The target is a DUF2591 domain-containing protein from Variovorax.

Target sequence: MQIADLSTVALDYWVARAEGLSPVITHEGGEAACRVDSSVYSPSSDWSQGGPLVERHRIMVAWNADHWIAGANSPLDDPRDRIWSGRTALIAAMRAHVASAFGDEV

Starting minibinder sequence: QDLIEEVLQNGDPDFRRFIRRNFPQLARYLRLREEAEGEGEEGLAAVEAATGLTEEEAQQTAFNALMMFLWFRRRRRQQ

Predicted starting complex, target first:
């Protein structure tokens, strides 16, 4: 699946995988959530969780017209040239982070 | 500053490739803007309609593209 097509919960799952964590997806009351060690893991929507990742991985974010864009390093192809977008800074940044770990698809 | 004119007149080919890969809407804007040279305000309006980018948005996008390009180039030199 293309990273740009991941739901927020799926994006959070793959961020956890990129971080070497052991995420699970739960469905309580029909609501999907990504969890790590029983706690909700939501770096793409919770700045207290996503901000440290932006800092640690030196992810660049910028506002561009009507959306956010982000870039990060990746050891795969030539990912230094890849730019990712999102409706929020954290979504763009987490897409860039997942792509730096796994490429364009997961 | 008018980054669009600078890119059209004397753009770095590596930067143009970076734009084509990562900012396809801007790449199209630049190409159509070059084709519309000399058509004045009517040409600009047609480029904006075809690409969905106003000139202001294209300038902002070009600035962001340049900053990111320089950031990535700097990281490559450090390797």
């Amino acid at each position: 699946m293309q990273i740009a097509d991941l739901s927020t919960v799926a994006l959070d799952y793959w961020v956890a995988r990129a971080e070497g964590l052991s995420p699970v997806i739960t469905h309580e009351g029909g609501e999907a959530a990504c969890r790590v060690d029983s706690s909700v893991y939501s770096p793409s929507s919770d700045w207290s969780q996503g901000g440290p990742l932006v800092e640690r991985h030196r992810i660049m974010v910028a506002w561009n017209a009507d959306h956010w864009i982000a870039g990060a390093n990746s050891p795969l192809d030539d990912p230094r040239d890849r730019i990712w977008s999102g409706r929020t800074a954290l979504i763009a940044a987490m897409r860039a982070h997942v792509a730096s770990a796994f490429g364009d698809e997961v | 500053q008018d980054l669009i004119e600078e890119v059209l007149q004397n753009g770095d080919p590596d930067f143009r490739r970076f734009i084509r890969r990562n900012f396809p809407q801007l790449a199209r804007y630049l190409r159509l803007r070059e084709e519309a040279e000399g058509e004045g305000e009517e040409g600009l309006a047609a480029v904006e309609a075809a690409t969905g980018l106003t000139e202001e948005e294209a300038q902002q996008t070009a600035f962001n593209a340049l900053m990111m390009f320089l950031w990535f180039r700097r990281r490559r030199r450090q390797q």

All structures and binding effects below are computed and await experimental testing.

## Step 1: Asn64Arg and Phe72Trp

Both changes lie in binder helix 5. Binder Asn64 hydrogen-bonds to target Asn64 and the Trp63 backbone and touches Ile69; binder Phe72 meets target Asp81 and Ile83. The variant's predicted interaction is far weaker than that of the baseline, here the starting design. No reliable pose emerges. Either larger side chain may crowd the interface.

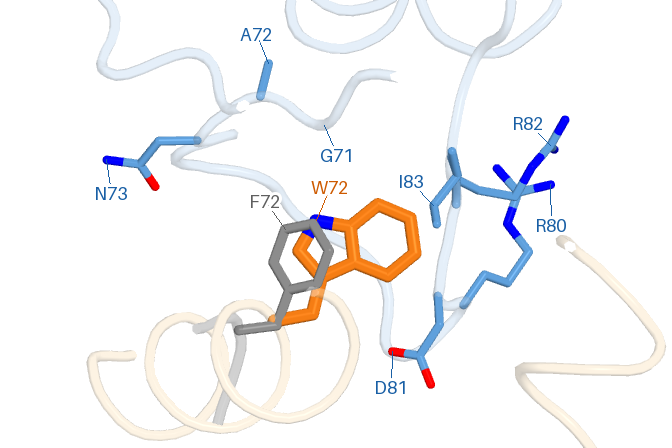
Phe72Trp near target Asp81 and Ile83, with the old side chain gray, the new one orange and target residues blue. These views use one predicted model apiece and draw its polar contacts as dashes; the discussion ignores those that don't recur across predictions.

## Step 2: Phe18His and Phe23Trp

Binder Phe18, in helix 2, touches target Asp81 and Ile83, and Phe23, in the following loop, touches target Ile69 and Ile83. With histidine and tryptophan introduced, binding is expected to weaken. The binder's placement is uncertain, but nonpolar packing around target Ile83 may suffer.

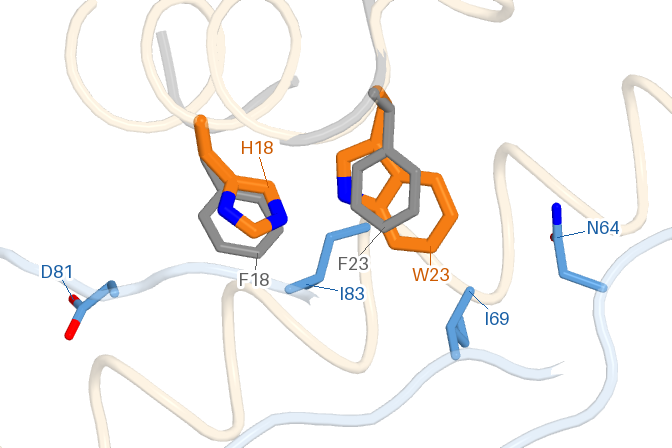
Phe18His and Phe23Trp beside target Ile69, Asp81 and Ile83.

## Step 3: Phe23Val and Gln60Arg

Binder Phe23 rests on the two target isoleucines, while Gln60, in helix 5, touches target Asn64 and hydrogen-bonds to the Ala65 backbone. If both changes are made, predicted binding is far poorer. The new contacts cannot be assigned; reduced packing or a lost backbone bond could be responsible.

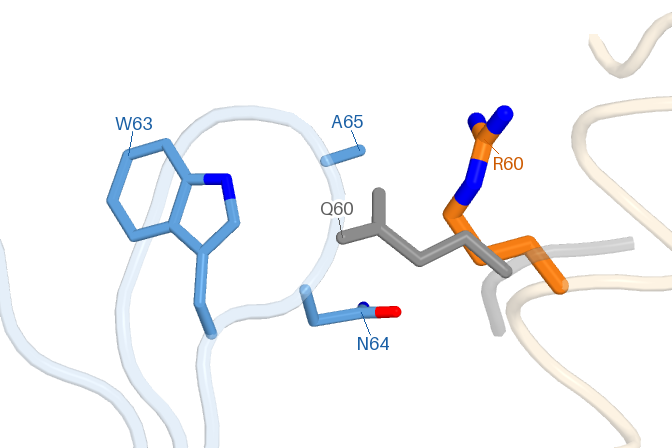
Gln60Arg with target Trp63, Asn64 and Ala65.

## Step 4: Thr61Ser and Met68Leu

In helix 5, binder Thr61 hydrogen-bonds to target Asn64, and Met68 lies against target Met60, Ile69, Ala70 and Ile83. The changes leave computed affinity about the same and are not kept. Ser61 preserves the hydrogen bond, suggesting that a hydroxyl suffices. Leu68 reaches only Met60 and Ile83, apparently at little net cost.

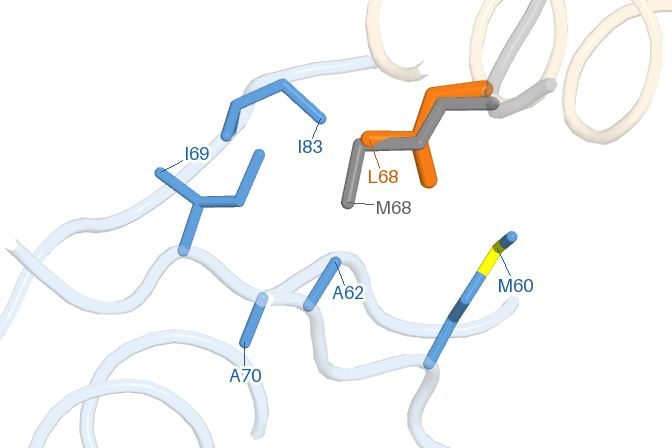
Met68Leu among target Met60, Ile69, Ala70 and Ile83.

## Step 5: Thr61Arg and Gln79Asn

The binder changes at Thr61, which bonds to target Asn64, and at terminal Gln79, which has no stable target contact. What follows is a severe predicted impairment, with no dependable pose. Arginine is the likelier cause, since it replaces a small interface hydroxyl with a long, charged side chain.

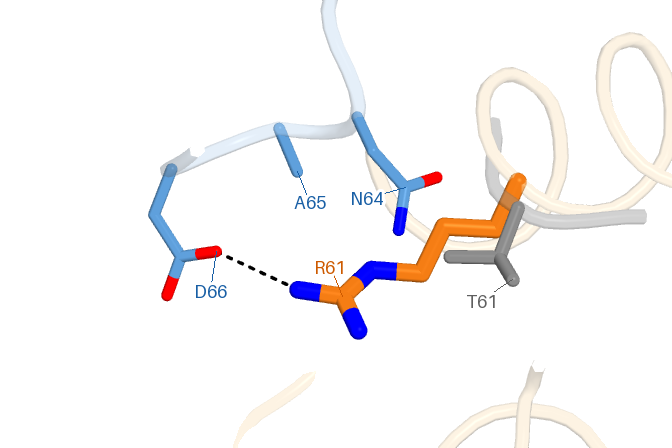
Thr61Arg near target Asn64, Ala65 and Asp66.

## Step 6: Glu57Asp and Gln60Ser

Two helix 5 side chains are shortened: Glu57, which grazes target Ala65, and Gln60, which bonds to that residue's backbone. The modelled interaction loses strength against the baseline. Its geometry is unresolved, though serine may be too short to reach the backbone.

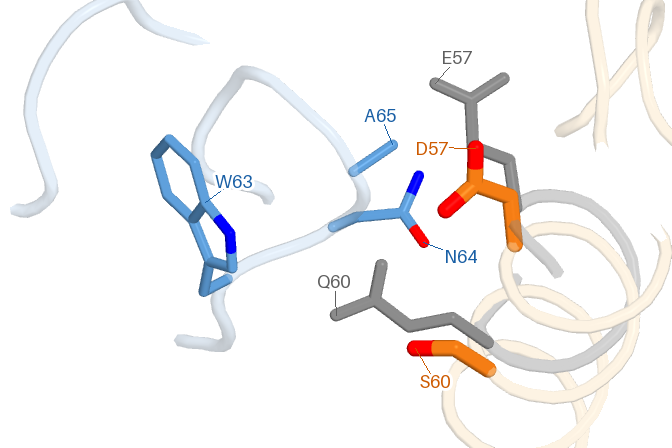
Glu57Asp and Gln60Ser beside target Trp63, Asn64 and Ala65.

## Step 7: Asn22Arg and Asn64Asp

Both binder asparagines hydrogen-bond to the target backbone: Asn22, in helix 2, at Asp81 and Ile83, and Asn64 at Trp63. If these changes are introduced, binding is predicted to weaken sharply. No credible pose results. Aspartate lacks the amide's hydrogen-bond donor and arginine is much longer, so either could disrupt these bonds.

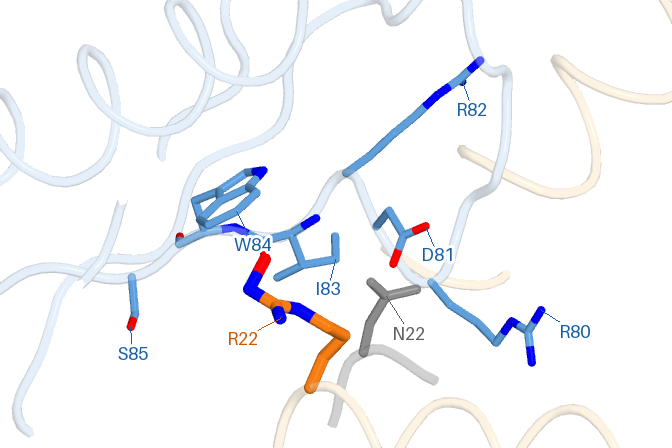
Asn22Arg alongside target Asp81, Arg82 and Ile83.

## Step 8: Arg21Lys and Phe23Ser

Binder Arg21, in helix 2, sits against the similarly charged target Arg82, and Phe23 contacts target Ile69 and Ile83. With lysine and serine in their places, binding is expected to be poorer. The complex is ill defined. Lysine retains the charge, so losing nonpolar contact at position 23 seems the likelier cause.

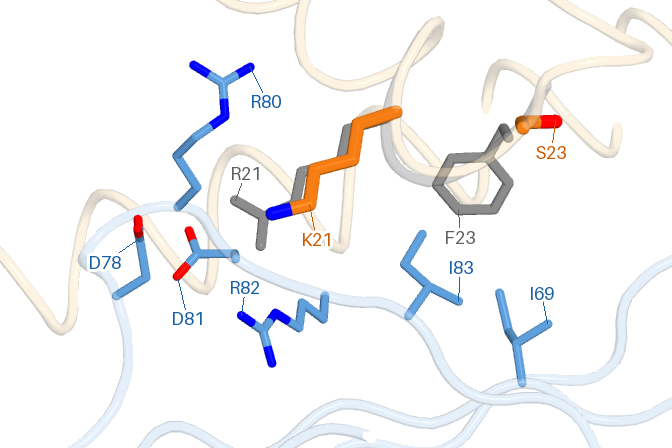
Arg21Lys and Phe23Ser near target Ile69, Arg82 and Ile83.

## Step 9: Thr61Ser and Met68Phe

Serine again replaces binder Thr61, the partner of target Asn64, while phenylalanine replaces Met68, which touches target Met60, Ile69, Ala70 and Ile83. The pair raises predicted affinity greatly, and this variant becomes the baseline.

Ser61 keeps its hydrogen bond. Phe68 retains methionine's contacts and adds target Val61 and Ala62. Elsewhere, binder Phe72 gains contact with target Asn73 as binder Arg75 loses its bond to that residue. The step 4 variant differs only in having leucine at position 68, which ties the gain to phenylalanine. Its broad ring probably covers the nonpolar face of the target's strands more fully.

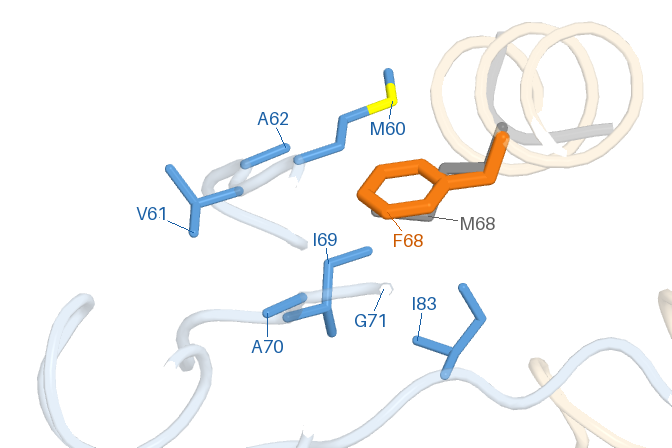
Met68Phe with target Met60, Val61, Ala62, Ile69, Ala70 and Ile83.

## Step 10: Phe23Leu and Trp71Phe

The binder changes at Phe23, now touching target Asn64, Ile69 and Ile83, and at Trp71 in helix 5, which leans on target Met60. A predicted enhancement of binding follows, and both changes carry forward.

Leu23 contacts only Ile83, and Phe71 meets target Met60 and Asn73. Binder Phe68 extends to target Gly71, and binder Arg75 forms a salt bridge with target Asp81. Smaller but still hydrophobic side chains may let helix 5 settle more snugly, although neither change is tested alone.

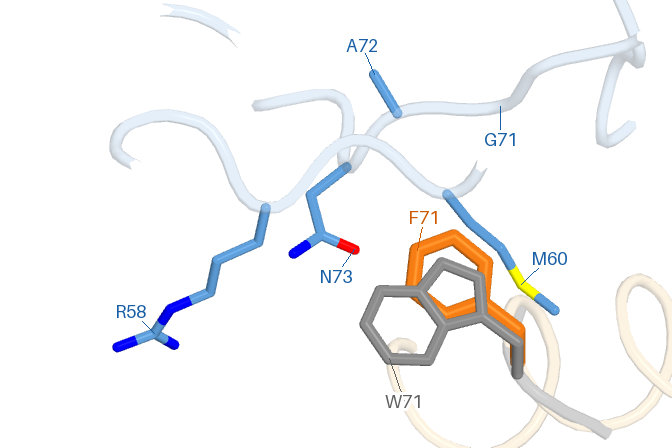
Trp71Phe near target Met60, Gly71 and Asn73.

## Step 11: Glu57Gln and Met67Glu

In helix 5, binder Glu57 now rests on target Ala65, and Met67 only brushes target Met60. The variant's computed interaction gains strength over the baseline, which it replaces. Gln57 and Glu67 touch the target just as their predecessors do, so the contacts do not explain the gain.

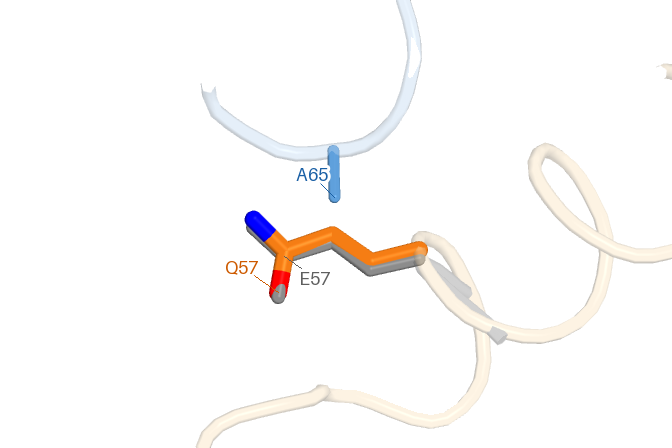
Glu57Gln beside target Ala65.

## Step 12: Leu8Met and Glu67Ala

Binder Leu8, in helix 1, makes no lasting target contact, and Glu67 skims target Met60. With methionine and alanine introduced, binding is expected to stay about the same, and the baseline stands. Both positions remain peripheral, though binder Phe72 gains contact with target Gly71. The charge at position 67 appears dispensable.

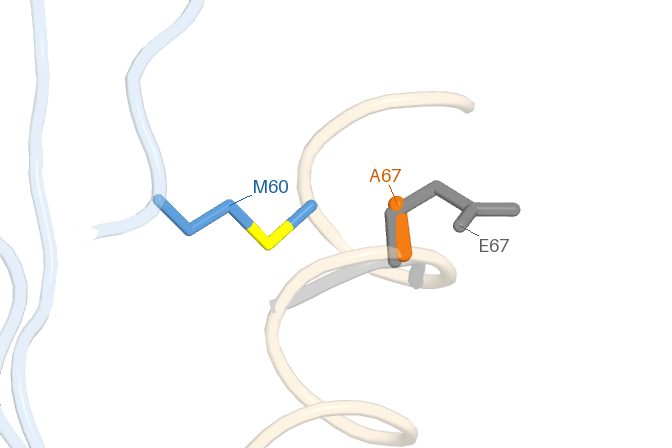
Glu67Ala beside target Met60.

## Step 13: Asn22Met and Phe71Thr

Binder Asn22 touches target Arg82 and bonds to the Ile83 backbone, while Phe71 covers target Met60. If both changes are made, predicted binding is much poorer, and the binder cannot be placed with confidence. Methionine cannot reproduce the amide's hydrogen bond, and threonine offers less nonpolar surface than a ring; either could account for the loss.

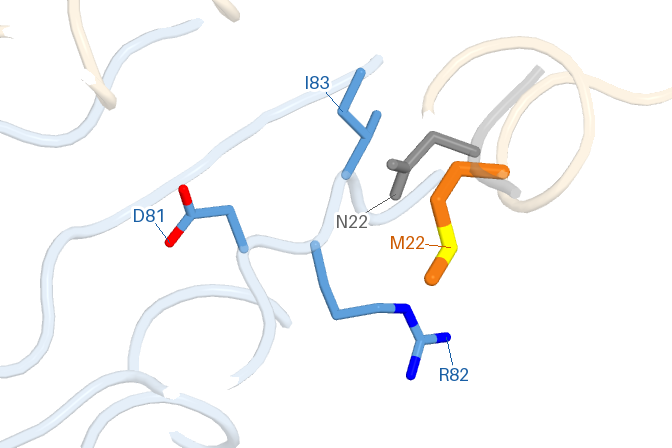
Asn22Met, superimposed on the earlier design's pose, with target Asp81, Arg82 and Ile83.

## Step 14: Gln9Arg and Arg77Glu

Neither binder Gln9, in helix 1, nor Arg77, in helix 5, consistently touches the target. The changes leave modelled affinity essentially unchanged and are dropped. The new residues also stay off the interface, which probably explains why their charges matter little.

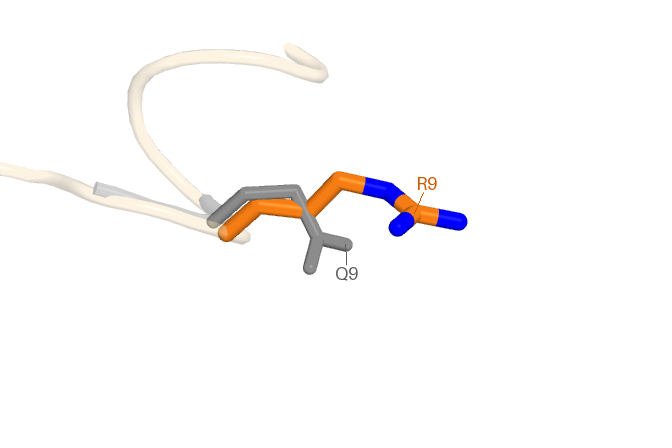
Gln9Arg, with no target residue near enough to show.

## Step 15: Gln60Val and Asn64His

Binder Gln60 and Asn64 hydrogen-bond to the target backbone at Ala65 and Trp63, respectively. Replacing them brings a large predicted impairment of binding. Val60 merely grazes target Asn64. His64 bonds to that residue and touches target Ala62, which binder Phe68 no longer reaches. Both backbone bonds disappear, plausibly the main cost.

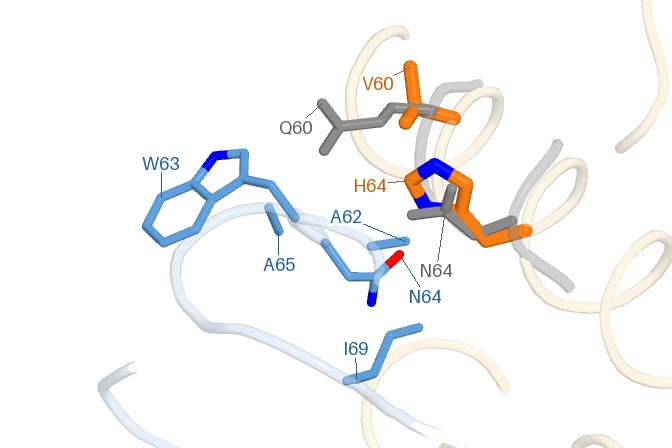
Gln60Val and Asn64His with target Ala62, Trp63, Asn64 and Ala65.

## Step 16: Gly43Ala and Glu67Ala

Binder Gly43, in helix 4, has no persistent target contact, and Glu67 lightly touches target Met60. The variant's predicted interaction roughly matches the baseline, which is retained. Neither alanine adds a contact, again suggesting that position 67 is tolerant.

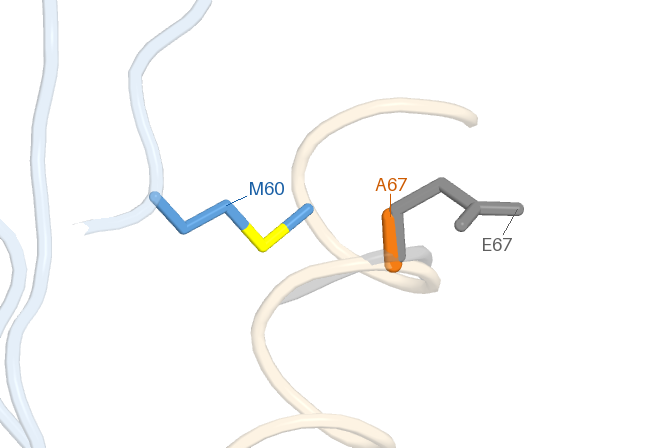
Glu67Ala next to target Met60.

## Step 17: Leu53His and Gln57Leu

Binder Leu53, in a loop, brushes target Ala65, and binder Gln57 sits against it. If these changes are introduced, binding is expected to weaken. His53 makes no stable contact and Leu57 scarcely reaches Ala65, while binder Arg75 loses the hydrogen bond to target Asn73 that it makes in this baseline. Helix 5 may be seated less well.

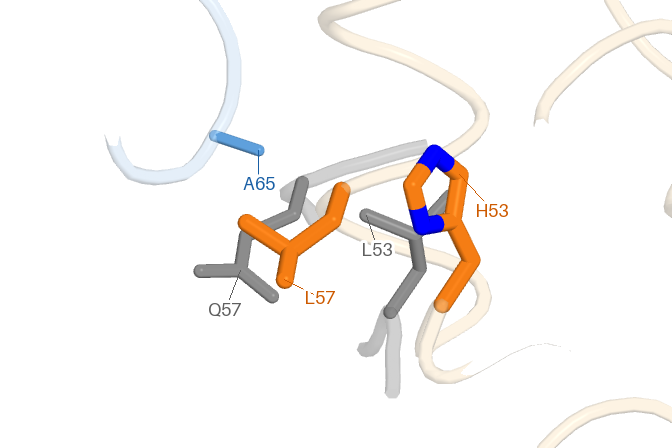
Leu53His and Gln57Leu near target Ala65.

## The resulting design

The best design comes from step 11 and carries Phe23Leu, Glu57Gln, Thr61Ser, Met67Glu, Met68Phe and Trp71Phe. It is predicted to bind far better than the start, through a confidently modelled interface.

Final sequence: QDLIEEVLQNGDPDFRRFIRRNLPQLARYLRLREEAEGEGEEGLAAVEAATGLTEEQAQQSAFNALEFFLFFRRRRRQQ

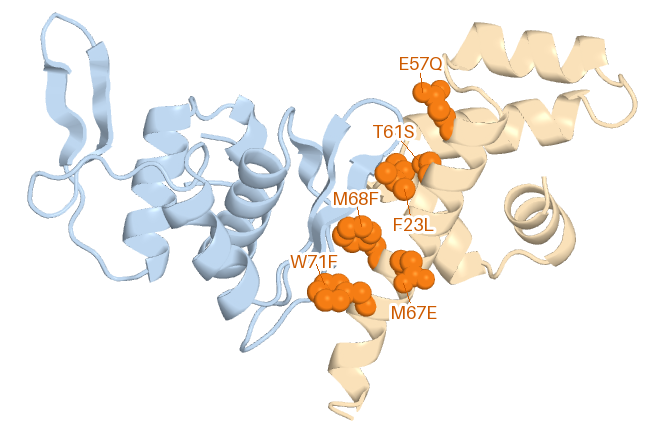
The final complex, with the target pale blue, the binder pale orange and side chains that differ from the start as orange spheres.

## What the predictions favor

The predictions favor a hydrophobic center bordered by hydrogen bonds. The clearest preference is phenylalanine at binder position 68, spanning the target's strands around Met60, Ala62 and Ile69 and reaching loop residue Ile83. Binder Phe18 and Leu23 also cover Ile83, Phe71 covers target Met60, and Phe72 rests on target Asp81 and Arg82. Leu23 and Phe71 are supported as a pair.

Around this center, the favored binder has neutral amides, Asn22, Gln60 and Asn64, that bond to the target backbone. A small hydroxyl at position 61 serves target Asn64, Gln57 rests on target Ala65, and Arg75 pairs with target Asp78 and Asp81. Binder positions 8, 9, 43, 67 and 77 tolerate the changes tried.

The predictions disfavor replacing the backbone-binding amides, placing arginine at 61 or tryptophan at 72, and putting polar residues at 18, 23 or 71. Each caution rests on paired changes, so the individual costs remain inferred.